Engineer: This site on a Thiodiazotropha diguanylate cyclase mixes greasy helical surface with charged and polar residues. How does a nanobody cover one without stranding the other?

Target: MEQAIHQANRTNTAFTLIIMDVDHFKKINDELGHEIGDQVLMQLGIFLKGFLRSSDKIFRIGGEEFLILLYNTDEASSIDIAEEIRKGIEDLSLIPDRTVTVSIGVAGLSSVRDWKQWMNVCDKSLYEAKNLGRNRVVACEG

Starting nanobody: DVQLVESGGGLVQPGGSLRLSCAASESISNINLLAWYRQGPGEQRELVAVIFLDGQTIYADSVKGRFTISRDNAKNMVYLLMSNLRPEDTAVYYCNRFRQSPWGQGTQVTVSS

Structure prediction before any mutation:
Amino acid sequence: MEQAIHQANRTNTAFTLIIMDVDHFKKINDELGHEIGDQVLMQLGIFLKGFLRSSDKIFRIGGEEFLILLYNTDEASSIDIAEEIRKGIEDLSLIPDRTVTVSIGVAGLSSVRDWKQWMNVCDKSLYEAKNLGRNRVVACEG
Amino acid sequence: DVQLVESGGGLVQPGGSLRLSCAASESISNINLLAWYRQGPGEQRELVAVIFLDGQTIYADSVKGRFTISRDNAKNMVYLLMSNLRPEDTAVYYCNRFRQSPWGQGTQVTVSS
């Protein structure tokens, strides 16, 4: 994270942070069992890695949250990418007979000074996506 | 950016089969995920099947058990074998990789009696 901020300051390179959370993951575990819940997380991780370029980074944070750092990608392009991810997850059968969706927060590195502020801004967008009804992308304006 | 050209579409009766092909302009050996999409009349484009470099596949529920995606990295080809076709499968089918804005022309599949 700090390397991305330093590189952006040094080279004016665009970076964007994406945080996503699996919608209703507790319900999946409660209804289908933890083994199926683990399959959801494993399949999601595999899907995301297939989507990312070698310069991008993906981290699993907490039980059902994923953090993605997009290299040399501005916020507008990142919103389109996040929507492509969200739609793909909704369209695909990650587990049998159950539609899985995600809520996504997006924040570009345009005016933040450190990674903690960047995380907080992105997490706020994720929270808004959940409040608006889940299964959607919300970007923070700044 | 790789150019991907779709072919193999046509008119087929319900219950029939078709094999779609996707020819890449350059090597796909380093492309971890390749996909087939489709877009029906008046509908948004939807993801139908994906195949990873290691051979793993994931399908949309609507086609699972009927469609098979495959890739031949040596020939730079991606395939979609469609069987037991239904009228609801009528669409223009597209082959693409994620995060690539240019789409090909697609190939029309029409399932009609």

Analyst: That depends on both fit and chemistry. All structures and binding effects here are computed by a model, with nothing measured. Numbering runs sequentially along each chain, without an antibody scheme.

Engineer: The binder's Phe98, in CDR3, rests against target Phe47 and Phe51. What does Phe98Gly do?

Analyst: Predicted affinity is much higher, making this the baseline. Gly98 only grazes Phe51, but neighboring Arg99 gains a backbone hydrogen bond with target Phe51, a hydrogen bond to Thr73 and contact with Leu52. Removing the ring probably lets the loop settle closer.

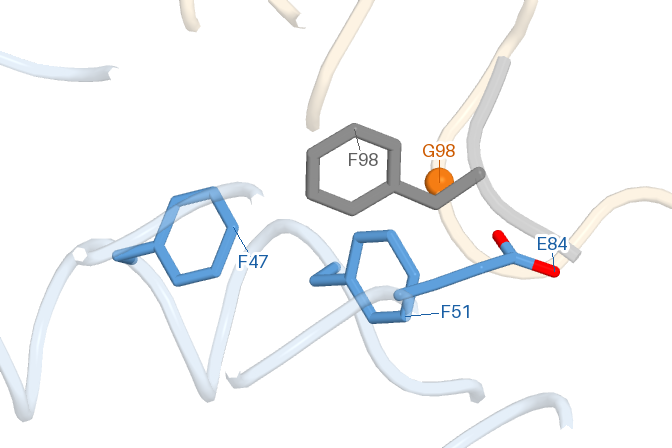
Phe98Gly beside target Phe47, Phe51 and Glu84, with the old side chain gray, the new orange and target residues blue. In every panel, a dashed line is a polar contact in that particular model; only those that persist from model to model count as bonds in the text.

Engineer: In CDR2, Tyr59 makes a backbone hydrogen bond with target Ser93. What about Tyr59Phe with Gly98Tyr, where the glycine skims Phe51?

Analyst: The pair ranks far lower, with no reliable pose. Restoring a ring at 98 may crowd the loop, though the edits aren't separated.

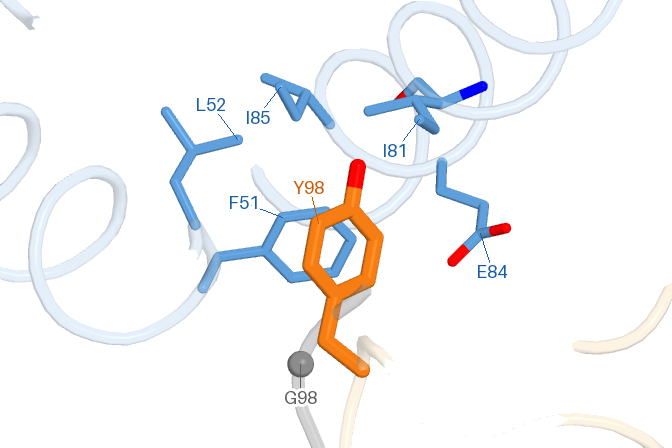
Gly98Tyr overlaid on the earlier pose, near target Phe51, Ile81 and Glu84.

Engineer: Besides its hydrogen bonds, Arg99 lies against target Phe51, Leu52, Arg53 and Ile81 and forms a salt bridge with Asp56. Suppose Gly98Tyr comes with Arg99Asp?

Analyst: That is computed to be strongly unfavorable, and the binder can't be placed confidently. Aspartate could repel Asp56, and the tyrosine remains suspect.

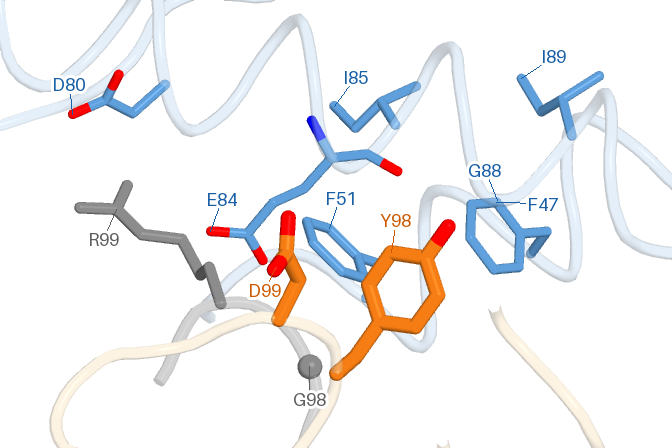
Arg99Asp and Gly98Tyr overlaid on the earlier pose, near target Phe47, Phe51 and Glu84.

Engineer: And Tyr59Trp alone, at the backbone link to target Ser93?

Analyst: It comes out behind in the prediction. The link survives, so the contacts don't explain the drop.

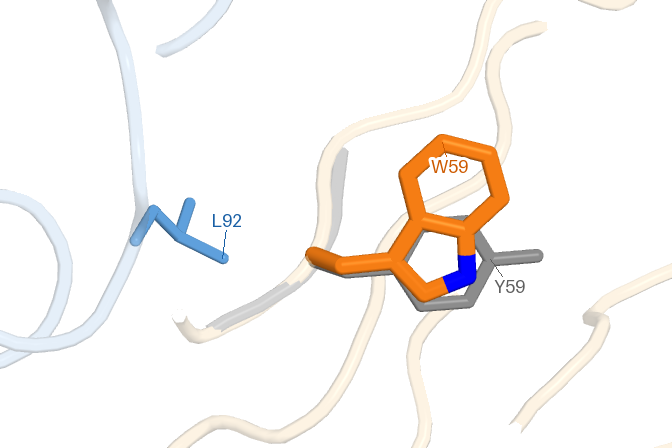
Tyr59Trp beside target Leu92.

Engineer: Next door, Ile58 touches target Leu92 and Leu94. How does Ile58Val fare with Tyr59Gln?

Analyst: Predicted affinity is far lower. Gln59 keeps the Ser93 bond, but Val58 no longer reaches Leu94. Thinner hydrophobic packing may contribute.

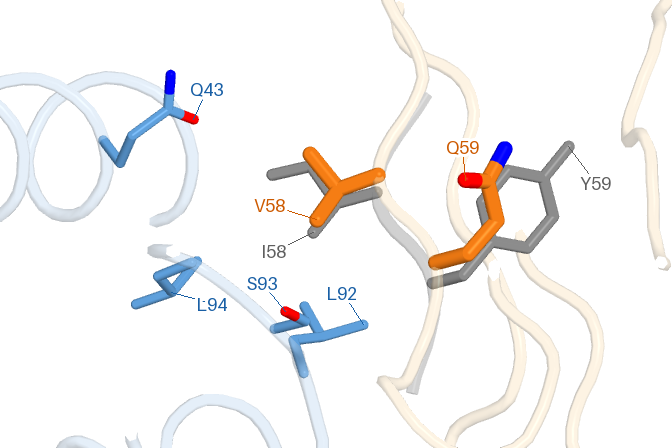
Ile58Val and Tyr59Gln near target Leu92, Ser93 and Leu94.

Engineer: In CDR1, Asn32 sits against target Gly50. What if Asn32Ser joins Arg99Leu, replacing the partner of target Asp56?

Analyst: Together they are predicted to weaken binding sharply. Ser32 just brushes target Lys49 and Gly50, and the binder's Phe52 leaves Gly50. Leu99 retains the backbone bond and touches Phe51, Ile81 and Glu84, but loses Asp56 and Thr73. Grease alone probably can't replace arginine's polar tip.

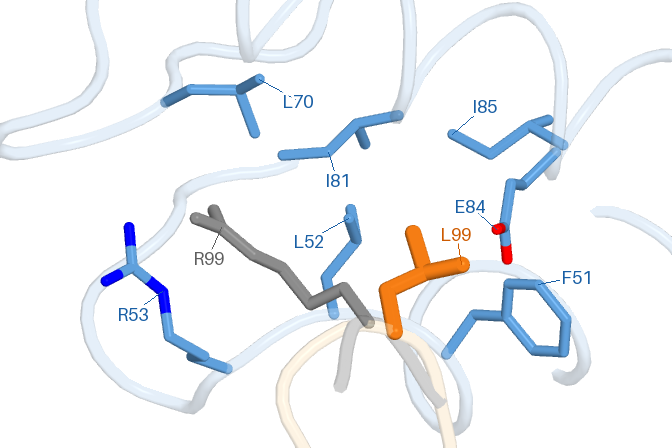
Arg99Leu among target Phe51, Arg53, Ile81 and Glu84.

Engineer: Leu33 now covers target Phe47, Gly50 and Phe51. What happens with Leu33Lys and Arg99Gln?

Analyst: The design ranks much lower and has no dependable pose. Lysine would put charge on a nonpolar patch, while glutamine can't form the salt bridge. Either could be responsible.

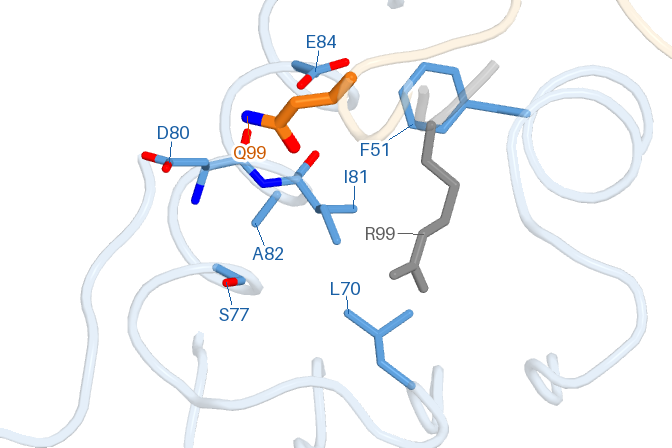
Arg99Gln overlaid on the earlier pose, near target Phe51, Ile81 and Glu84.

Engineer: Take Leu33Tyr on that same patch, with Tyr59Phe at the Ser93 link.

Analyst: This step comes out ahead in the prediction, and both edits enter the baseline. Each residue keeps its partners. Tyr33 may suit the target's phenylalanines by offering a broad ring, but I can't divide the credit.

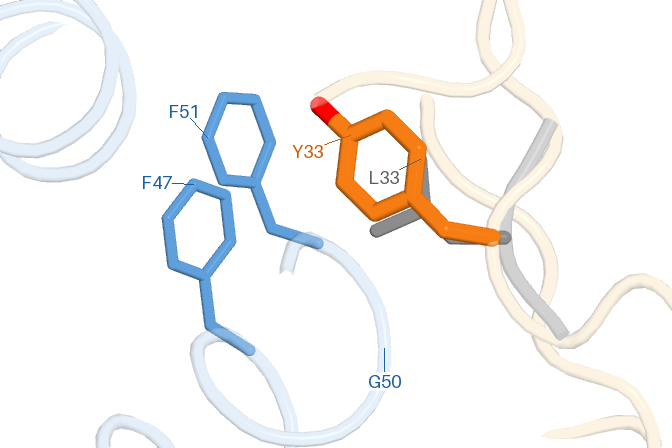
Leu33Tyr against target Phe47, Gly50 and Phe51.

Engineer: The binder's Phe52 contacts target Ile46, Phe47 and Gly50, and its Gln100 contacts Ile81. What about Phe52Tyr with Gln100Gly?

Analyst: The combination is predicted to strengthen binding, so both carry forward. Tyr52 holds the same patch, Gly100 lightly touches target Phe51, Ile81 and Glu84, and Arg99 adds a hydrogen bond to the backbone of target Tyr71. A glycine on each side may help the arginine seat itself, though neither edit appears alone.

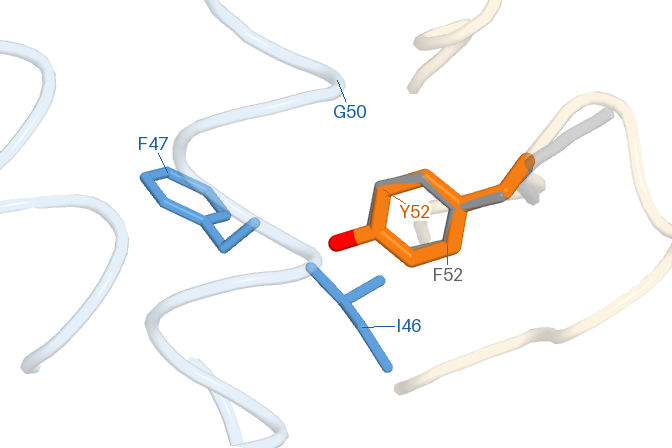
Phe52Tyr against target Ile46, Phe47 and Gly50.

Engineer: Tyr33 lies on the target's phenylalanines, and Ile58 now spans target Leu92, Ser93 and Leu94. How do Tyr33Asp and Ile58Leu do?

Analyst: They rank far below the baseline, without a credible pose. Burying a carboxylate against aromatic rings is probably costly, although leucine's different branching could also matter.

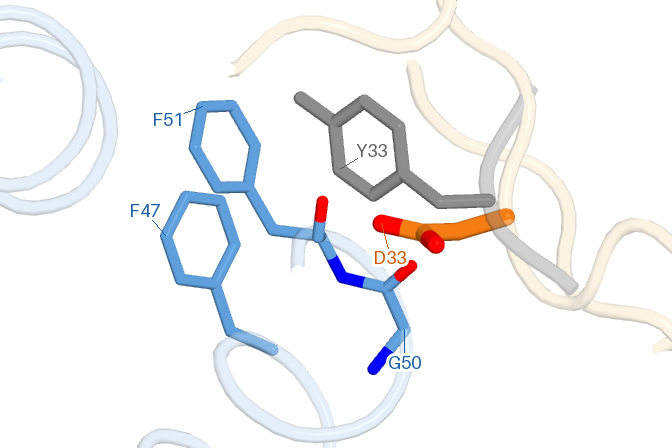
Tyr33Asp overlaid on the earlier pose, near target Phe47, Gly50 and Phe51.

Engineer: Suppose Ile58Leu accompanies Arg99Lys instead, at the residue bonding to target Asp56, Tyr71 and Thr73?

Analyst: Predicted affinity is again much lower, and the placement is uncertain. Lysine keeps the charge but may not reproduce arginine's spread of hydrogen bonds. Ile58Leu is common to both steps, so it could equally be the cause.

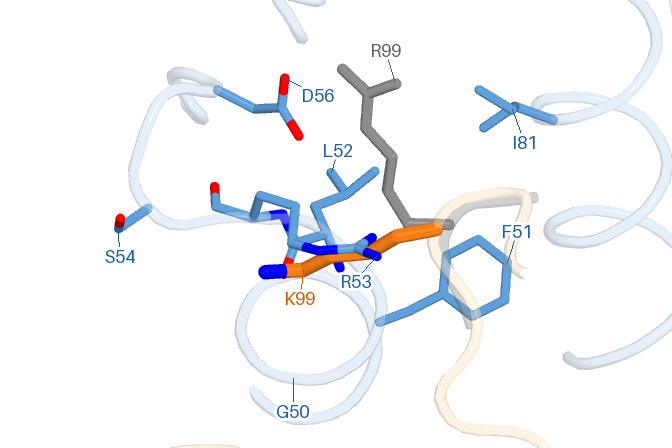
Arg99Lys overlaid on the earlier pose, near target Phe51, Arg53 and Asp56.

Engineer: Gly98 now grazes target Phe51 and Arg53. What of Gly98Met with Tyr33Val on the aromatic patch?

Analyst: That is computed to be highly unfavorable. Met98 reaches target Phe47 and Phe51, while Val33 keeps only Gly50. Other contacts form, including the binder's Leu47 on Phe47, but its Asn32 and Tyr52 leave Gly50, and its Gln44 leaves Lys87. The phenylalanines seem better covered from position 33 than from 98.

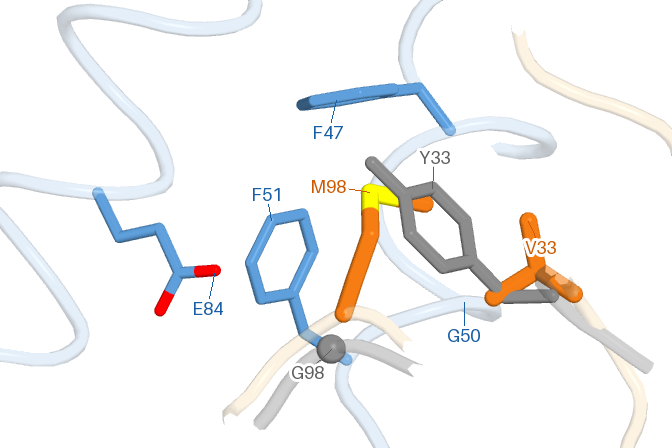
Gly98Met and Tyr33Val near target Phe47, Gly50 and Phe51.

Engineer: And Gly98Met with Arg99His, changing the residue that bridges to target Asp56?

Analyst: It falls far behind in the prediction, and the pose moves. Met98 again meets both phenylalanines, but His99 finds no stable partner, and the binder's Tyr52 loses target Phe47. Histidine, shorter and mostly neutral, probably can't anchor the loop.

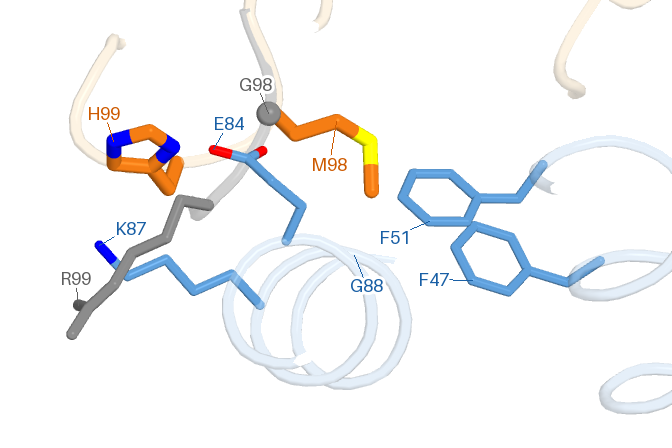
Arg99His and Gly98Met near target Phe47, Phe51 and Glu84, with the old binder overlaid on the new pose.

Engineer: What about Tyr33Phe on the aromatic patch, plus Arg99Glu at the salt bridge?

Analyst: The variant ranks much lower, with no trustworthy pose. Reversing the charge facing target Asp56 is the likelier cause, so this says little about Tyr33's hydroxyl.

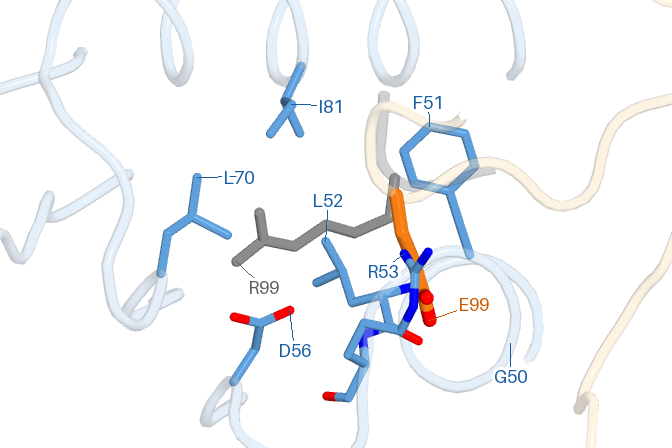
Arg99Glu overlaid on the earlier pose, near target Phe51, Arg53 and Asp56.

Engineer: Tyr52 covers target Ile46, Phe47 and Gly50, while Gly100 skims Phe51, Ile81 and Glu84. How does Tyr52Asn with Gly100Asn compare?

Analyst: It is predicted to weaken binding greatly. Asn100 hydrogen-bonds to target Ser77 and Glu84, but Asn52 scarcely reaches Ile46 and Gly50. The binder's Ile58 also loses Leu94, and its Lys64 loses Ser93. New polar bonds apparently don't repay the lost packing.

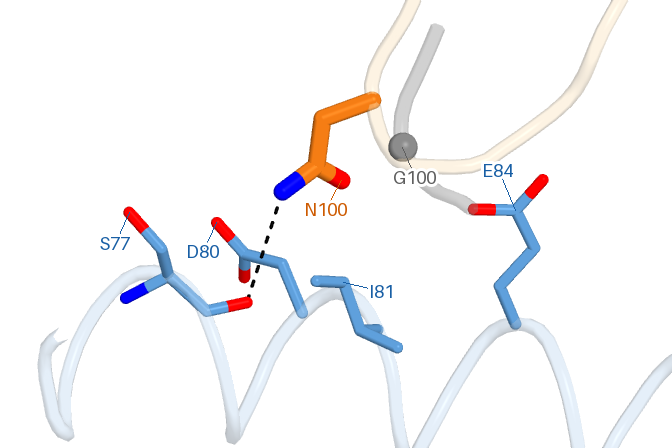
Gly100Asn near target Ser77, Ile81 and Glu84.

Engineer: And Gly98Ile alone, where the glycine brushes target Phe51 and Arg53?

Analyst: Predicted affinity is far lower. Ile98 presses on Phe51, but Arg99 loses target Leu52 and Tyr71, and the binder's Ser101 loses its hydrogen bond to Arg53. Bulk here seems to cost the neighbors more than it contributes.

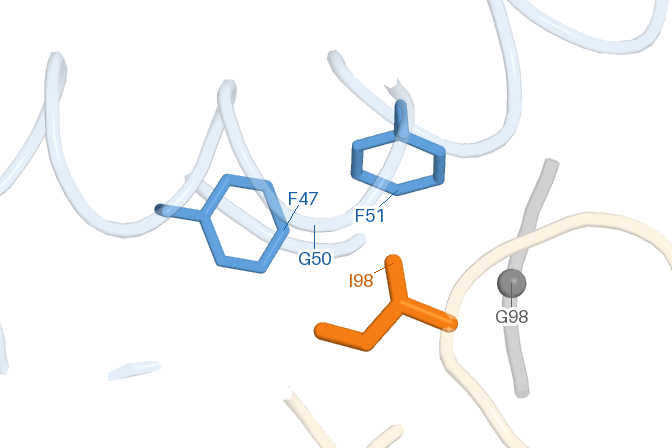
Gly98Ile beside target Phe47, Gly50 and Phe51.

Engineer: Which design leads overall?

Analyst: The one carrying Leu33Tyr, Phe52Tyr, Tyr59Phe, Phe98Gly and Gln100Gly. It ranks far above the start, with a confidently predicted interface.

Final nanobody: DVQLVESGGGLVQPGGSLRLSCAASESISNINYLAWYRQGPGEQRELVAVIYLDGQTIFADSVKGRFTISRDNAKNMVYLLMSNLRPEDTAVYYCNRGRGSPWGQGTQVTVSS

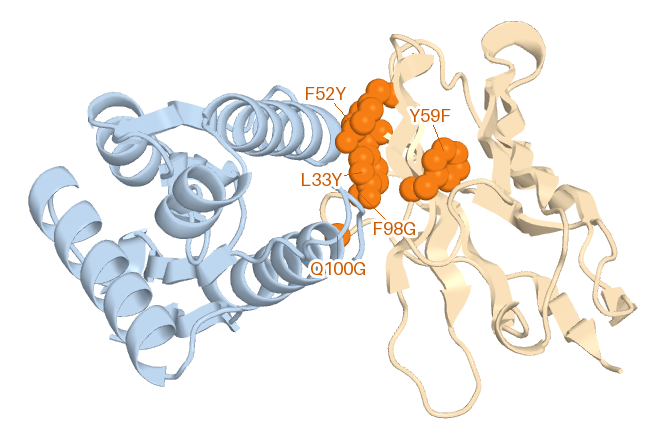
The final complex, with the target pale blue, the binder pale orange and side chains that differ from the start as orange spheres.

Engineer: So what does this target want from a binder?

Analyst: The predictions favor aromatic rings at binder positions 33 and 52, covering target Ile46, Phe47, Gly50 and Phe51. Nonpolar Leu47, Val50 and Ile58 of the binder meet the loop around target Leu92, while Phe59's backbone, Asp61 and Lys64 hydrogen-bond to Ser93.

They also favor arginine at 99, reaching target Asp56, Tyr71 and Thr73, with glycine at 98 and possibly 100. Every replacement of that arginine ranks far lower, though always alongside another edit.

The clearest thing to avoid is bulk at 98. Tryptophan at 59 is also disfavored, and paired edits argue less firmly against charged or small residues at 33, a small polar residue at 52, and reshaping Ile58.